Q: The target is a cGMP-dependent protein kinase interacting domain-containing protein.

Target sequence: RLETAGSNPITSDAYSDRASSRTSAYTRRENRLAALSSRPGEEISKDYRKLYESALSDNQKLKSKLQGAQFELVDIKSKLDKVAQQKQEKTSDRSSMLEVEKREKRALERKLSEMEEEMKVLAELKSDNQRLKDENGALIRVISKLSK

Starting binder: SNKEAARMLRIMLLAAQQFMDAIVEALEEGIEGGTPDPSETPAYREMFAAVAAQHEEVAEMVRELAREARRRS

A model of the two together, with the target as the first chain:
């Protein structure tokens, strides 16, 4: 095979290396996909195990990161609510209360709009996930016949 | 062997399904827990798409294995 962009990946950071590196990565990805789709056997079994282990590791990492971010957001929201409450007490005259109410209303409307968008994405992913679950069931039945 | 390949393909399909389930659950929990970070939702969508692409690769390998088995019979 060609020893093109992959032969010196670490020592060449010039802009010609950037183009070479991008091409080499793309070619390696295409070769991996071809191997997965056209070569059943022991090498395919090793590739599946490696992909499985990598995906499981990424999943655990992402779940931990998501849980951490969720806890940080709850803490930040609590601190922001305290700051907003303190500012509300400071601006108690009639004029200041109207301005605070307008800002709170706009903030709530923006939050509602964001939640509506998030719910749309959730519904889309749930629908796609259900379709893939149905396909998975069919594929697992095909696999069962092949392994018997 | 086809038996071992079939077993590994089954494991990969189940893992992809569990991963996609976990992504949907994480997004749902974020919405219900009041964490409306609009930058997180595109990340969940992209991660789901990446796992779905891996699932399609595995699905094609299952179909190829089935075609091979039919040719032998």
């Amino acid at each position: 095979r060609l020893e093109t962009a992959g032969s010196n990946p670490i020592t060449s950071d010039a802009y010609s290396d950037r183009a070479s590196s991008r091409t080499s990565a793309y070619t390696r990805r295409e070769n991996r996909l071809a191997a997965l789709s056209s070569r059943p056997g022991e090498e395919i079994s090793k590739d599946y195990r490696k992909l499985y282990e990598s995906a499981l590791s990424d999943n655990q990492k992402l779940k931990s990161k998501l849980q951490g971010a969720q806890f940080e957001l709850v803490d930040i929201k609590s601190k922001l609510d305290k700051v907003a409450q303190q500012k509300q007490e400071k601006t108690s005259d009639r004029s200041s209360m109207l301005e605070v109410e307008k800002r709170e209303k706009r903030a709530l409307e923006r939050k509602l709009s964001e939640m509506e968008e998030e719910m749309k994405v959730l519904a889309e992913l749930k629908s796609d996930n259900q379709r893939l679950k149905d396909e998975n069931g069919a594929l697992i039945r095909v696999i069962s016949k092949l392994s018997k | 062997s086809n038996k071992e390949a079939a077993r590994m393909l089954r494991i990969m399909l189940l893992a992809a399904q569990q991963f996609m389930d976990a992504i949907v659950e994480a997004l749902e929990e974020g919405i219900e827990g009041g964490t409306p970070d609009p930058s997180e939702t595109p990340a969940y969508r992209e991660m789901f798409a990446a796992v779905a692409a891996q699932h399609e690769e595995v699905a094609e390998m299952v179909r190829e294995l089935a075609r091979e088995a039919r040719r032998r019979s």

Nothing here is measured in a lab; every structure and effect is a computer prediction.

The first mutant changes the binder's K to E at position 3, L to M at 9, V to L at 24 and E to L at 68. What do the old residues touch, and what happens?

A: K3 rests on target S147, L9 grazes I143, and V24 sits against L125, K126 and N129; E68 has no steady partner. Predicted binding is weaker, with no reliable placement of the binder. Leucine may crowd the valine's site, but the edits cannot be separated.

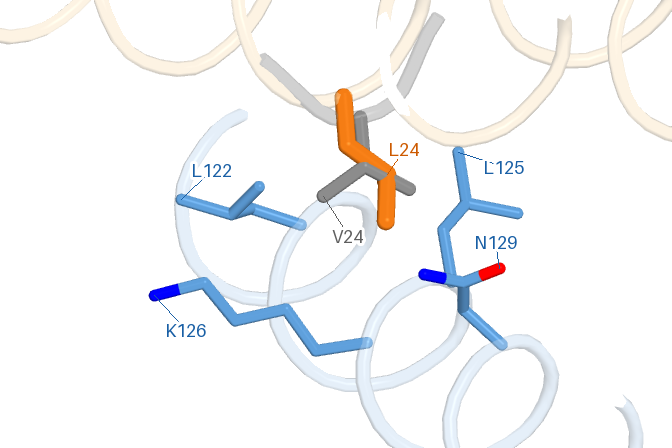
V to L at binder position 24 near target L125, K126 and N129, with the old side chain gray, the new orange and the target blue. Throughout, dashed lines are the polar contacts of just the one model drawn; the text goes by what most predictions agree on, which may be fewer bonds.

Q: What about L to Y at position 13, P to A at 38, F to A at 48 and E to F at 57?

A: L13 meets target N136 and L139, P38 brushes E114 and E118, and F48 covers L125, D128, N129 and L132; E57 lacks a lasting contact. Predicted affinity falls sharply, and the arrangement becomes uncertain. Losing F48's broad ring is one plausible cause.

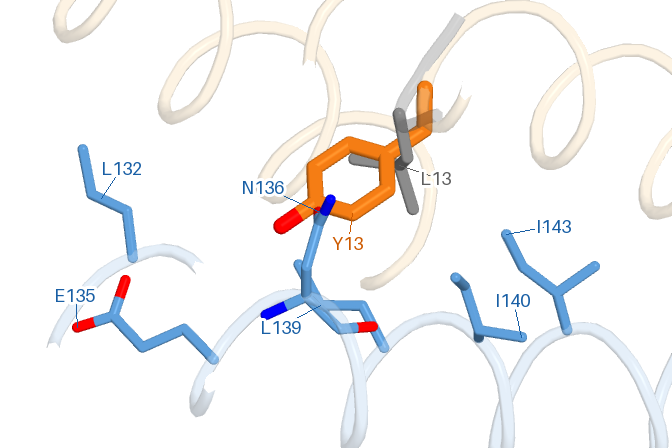
L to Y at position 13, near target N136 and L139.

Q: And M to H at position 20 with L to I at 27?

A: M20 lies on target L132, and L27 on V121 and L122. The calculation strongly disfavors the pair and finds no convincing complex. Polar histidine and isoleucine's different branching could each fit these greasy patches poorly.

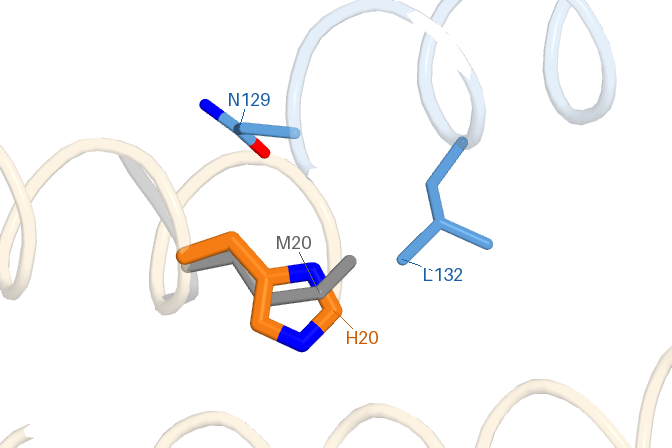
M to H at position 20, near target N129 and L132.

Q: How does E to Y at position 28 fare with D to H at 37?

A: E28 leans on target L122 and forms a salt bridge with K126, while D37 skims E118. Predicted binding is much weaker. The new contacts are uncertain, but tyrosine cannot supply the charge that pairs with K126, which may contribute.

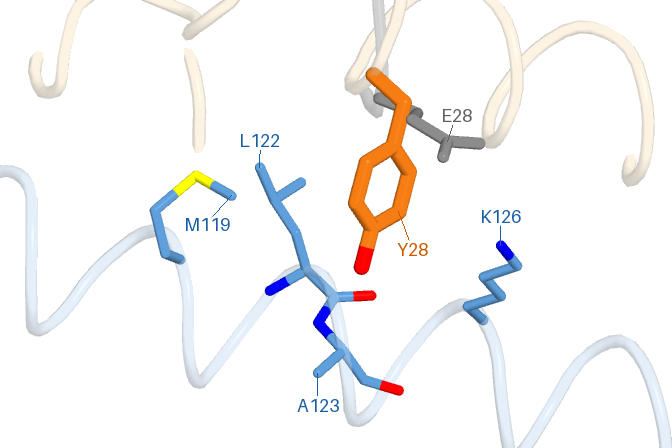
E to Y at position 28, near target L122 and K126.

Q: What of L to F at position 14 and V to N at 24?

A: L14 touches target I140, and V24 nestles among L125, K126 and N129. Together the edits are predicted to diminish binding greatly, leaving no dependable structure. Phenylalanine may be too bulky, or asparagine too polar beside L125.

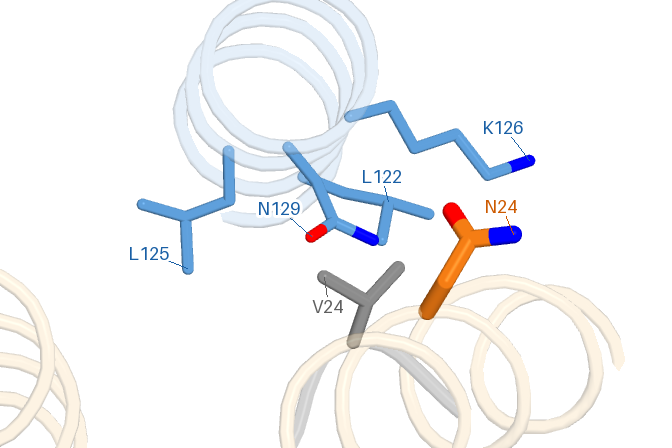
V to N at position 24, near target L125, K126 and N129.

Q: What does R to I at position 45 do?

A: R45 lies along target V121 and pairs with E124. Predicted affinity falls, and the binder's placement is unclear. Arginine offers both a hydrocarbon stem and a positive tip, so isoleucine probably replaces only half its role.

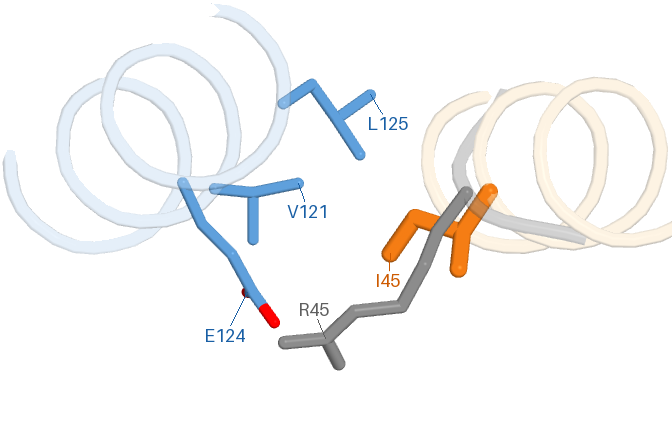
R to I at position 45, near target V121 and E124.

Q: What about P to A at position 36 with H to F at 55?

A: P36 grazes target E118, and H55 hydrogen-bonds to N136. Predicted binding is stronger, making this the current lead. The binder shifts, and F55 spreads across target L132, E135 and N136, while A36 still only grazes E118. The nonpolar ring plausibly suits L132, though neither edit is tested alone.

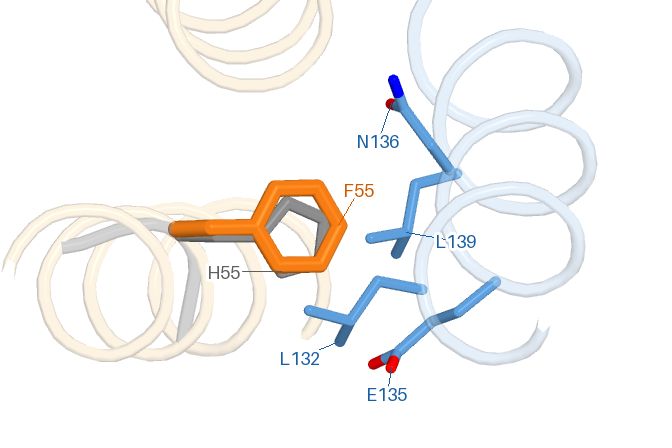
H to F at position 55, near target L132, E135, N136 and L139.

Q: And L to R at position 27, E to M at 28, E to M at 40 and R to K at 67?

A: L27 and E28 share target L122, and E28 also pairs with K126. E40 brushes K65; R67 has no regular partner. This mutant is heavily disfavored by the calculation, with no trustworthy fit. Placing a charge on L122 while removing the salt bridge could explain it.

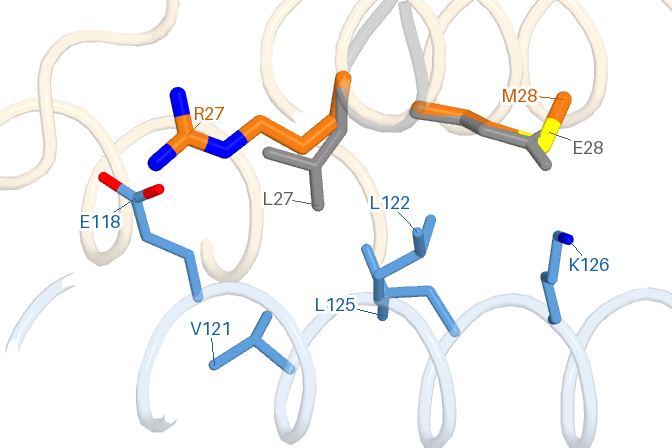
L to R at position 27 and E to M at 28, near target L122 and K126.

Q: How about R to Q at position 7 and L to E at 9?

A: R7 skims target S147, and L9 now rests on I143. Predicted affinity drops steeply, and no clear binding arrangement emerges. Charged glutamate may be a poor neighbor for the nonpolar I143.

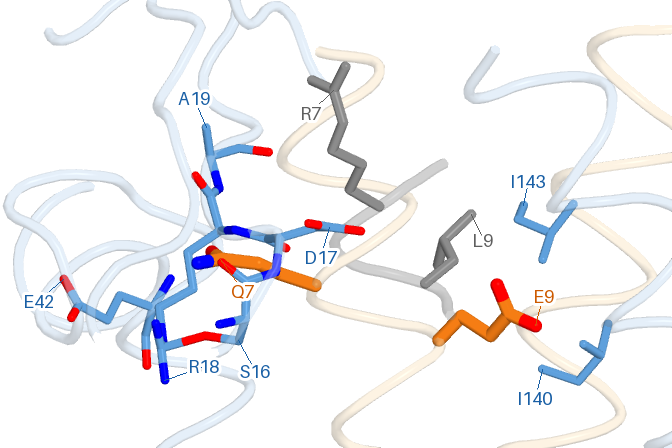
R to Q at position 7 and L to E at 9, with target residues including I140 and I143.

Q: What follows from E to L at position 4 and T to R at 35?

A: E4 has no stable target contact, and T35, in a loop, lightly touches target L66, A69 and Q70. Predicted binding is far weaker, without a credible complex. Such sparse contacts do not explain the loss.

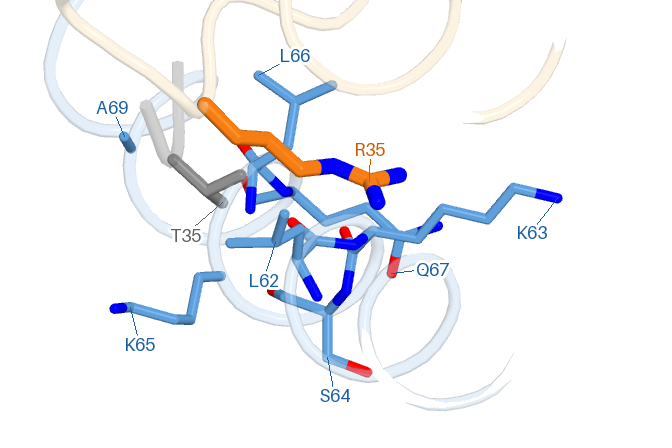
T to R at position 35, near target L66 and A69.

Q: And M to L at position 8 with Q to N at 17?

A: M8 grazes target S45, while Q17 hydrogen-bonds to N129 and lies against K133. The pair is predicted to diminish binding. L8 settles on S45, but N17 only brushes K133 and N136, and binder A6 loses its contacts as the binder moves. Asparagine may be too short to reach N129.

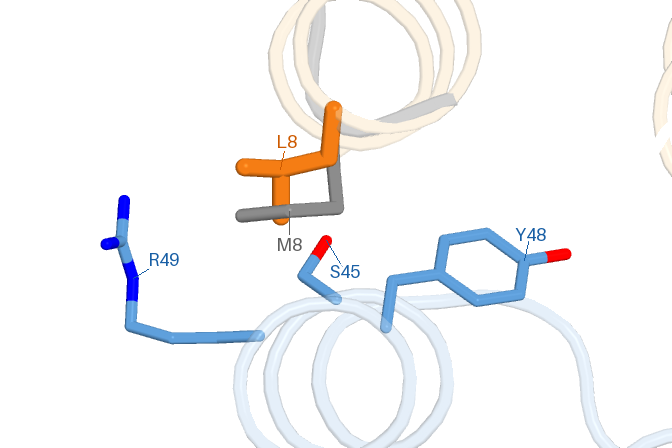
M to L at position 8, near target S45, Y48 and R49.

Q: What does L to N at position 14 do?

A: L14 sits against target I140. Predicted affinity rises, and this becomes the current lead. N14 only skims N136 and I140, but the binder shifts: its R10 reaches I140, V62 meets V142 and E56 pairs with R131, while A6 and L9 loosen their hold. A smaller, polar residue may let the helices settle better.

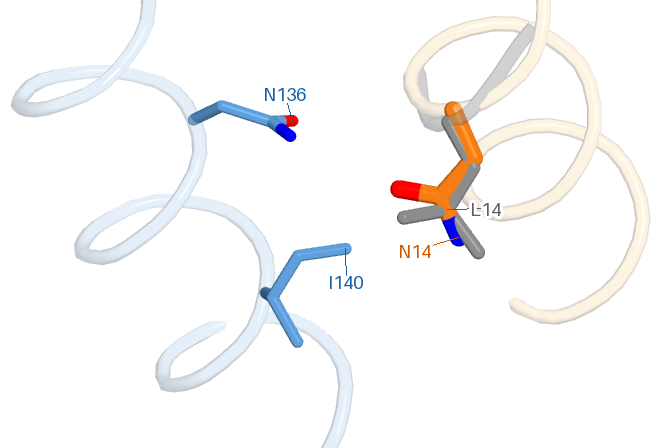
L to N at position 14, near target N136 and I140.

Q: And K to R at position 3?

A: K3 rests on target S147. Predicted binding is essentially unchanged, so the current lead stays. R3 adds hydrogen bonds to the backbone of S147 and K148, but these may count for little at the target's exposed end.

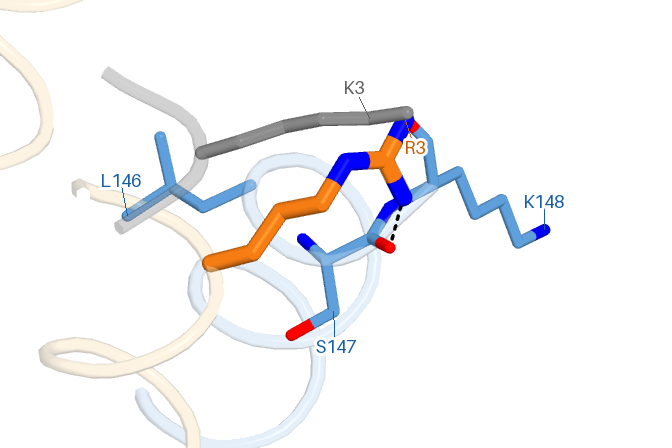
K to R at position 3, near target S147 and K148.

Q: What about D to T at position 21 with A to H at 69?

A: D21 hydrogen-bonds to target N129 and pairs with K133; A69 grazes L146. Predicted affinity holds about level, and the edits are not kept. T21 retains the hydrogen bond without the salt bridge, H69 leans on L146, and binder E56 parts from R131. Gains and losses may cancel.

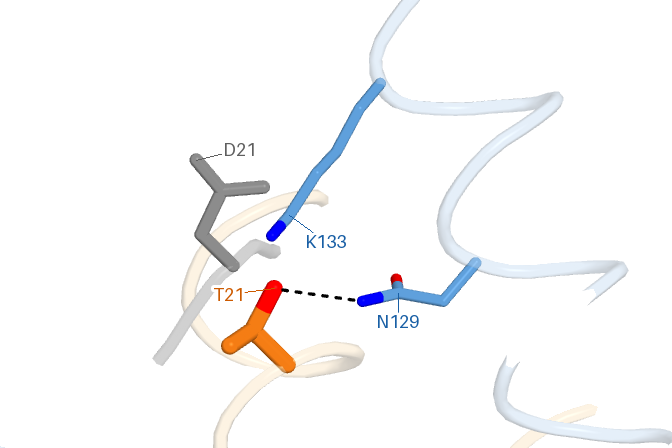
D to T at position 21, near target N129 and K133.

Q: How do K to R at position 3, A to L at 6, D to T at 21 and E to K at 32 fare together?

A: K3 touches target S147, A6 just reaches I143, L146 and S147, and D21 engages N129 and K133. E32 has no steady partner. The calculation favors this mutant, which becomes the current lead. L6 lies snugly against I143, L146 and S147, R3 only grazes S147, T21 keeps the N129 bond, and K32 sits near the like-charged K126. Leucine filling space left by alanine is the likeliest reason, though it is not isolated.

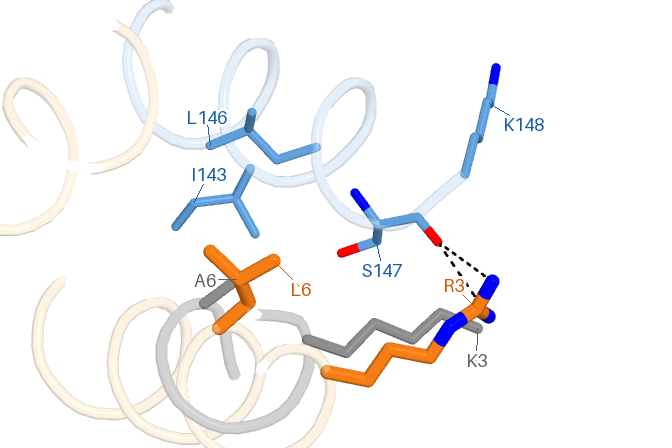
A to L at position 6 and K to R at 3, near target I143, L146, S147 and K148.

Q: And A to M at position 59?

A: A59 sits against target L139. Predicted binding is much weaker. M59 still touches L139, but the binder shifts, its L13 losing L139 and its F55 losing E135. The longer side chain probably pushes a close fit apart.

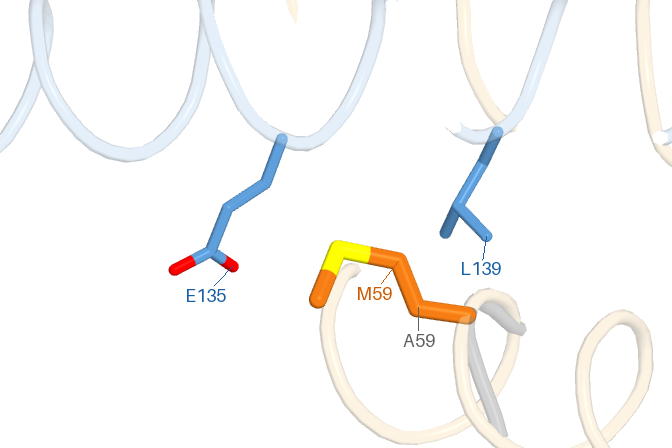
A to M at position 59, near target E135 and L139.

Q: Which design is best overall?

A: The current lead, whose predicted binding is far stronger than the starting binder's. It carries R3, L6, N14, T21, K32, A36 and F55.

Final binder: SNREALRMLRIMLNAAQQFMTAIVEALEEGIKGGTADPSETPAYREMFAAVAAQFEEVAEMVRELAREARRRS

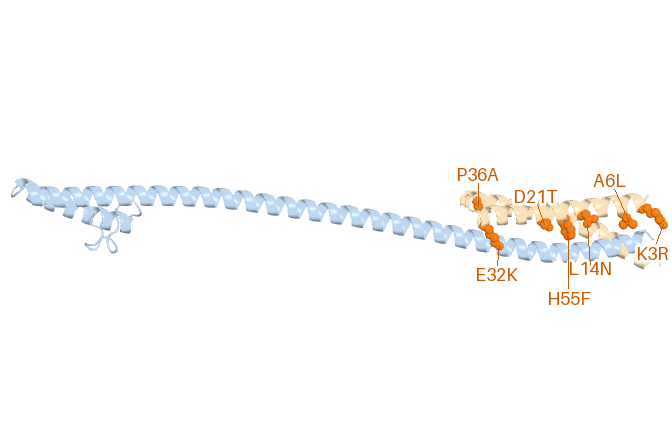
The final complex, with the target pale blue, the binder pale orange and the changed side chains as orange spheres.

Q: What does this target want from a binder?

A: The predictions favor two helices covering the target's nonpolar stripe from V121 to L146. Binder L6, L13, M20, V24, L27, I31, F48, F55 and V62 supply the hydrophobic surface. Along its edges, E28 and R45 complement target K126 and E124, while Q17 and T21 hydrogen-bond to N129. Single edits give the clearest preferences: positive arginine at 45, small alanine at 59, and polar asparagine at 14, which bonds to target N136 in the final model.

The calculation disfavors bulk at 59 and losing the charge at 45. With less certainty, since the edits come in groups, it also argues against polar or charged residues on the stripe, removing the ring at 48 or the acid at 28, and shortening Q17.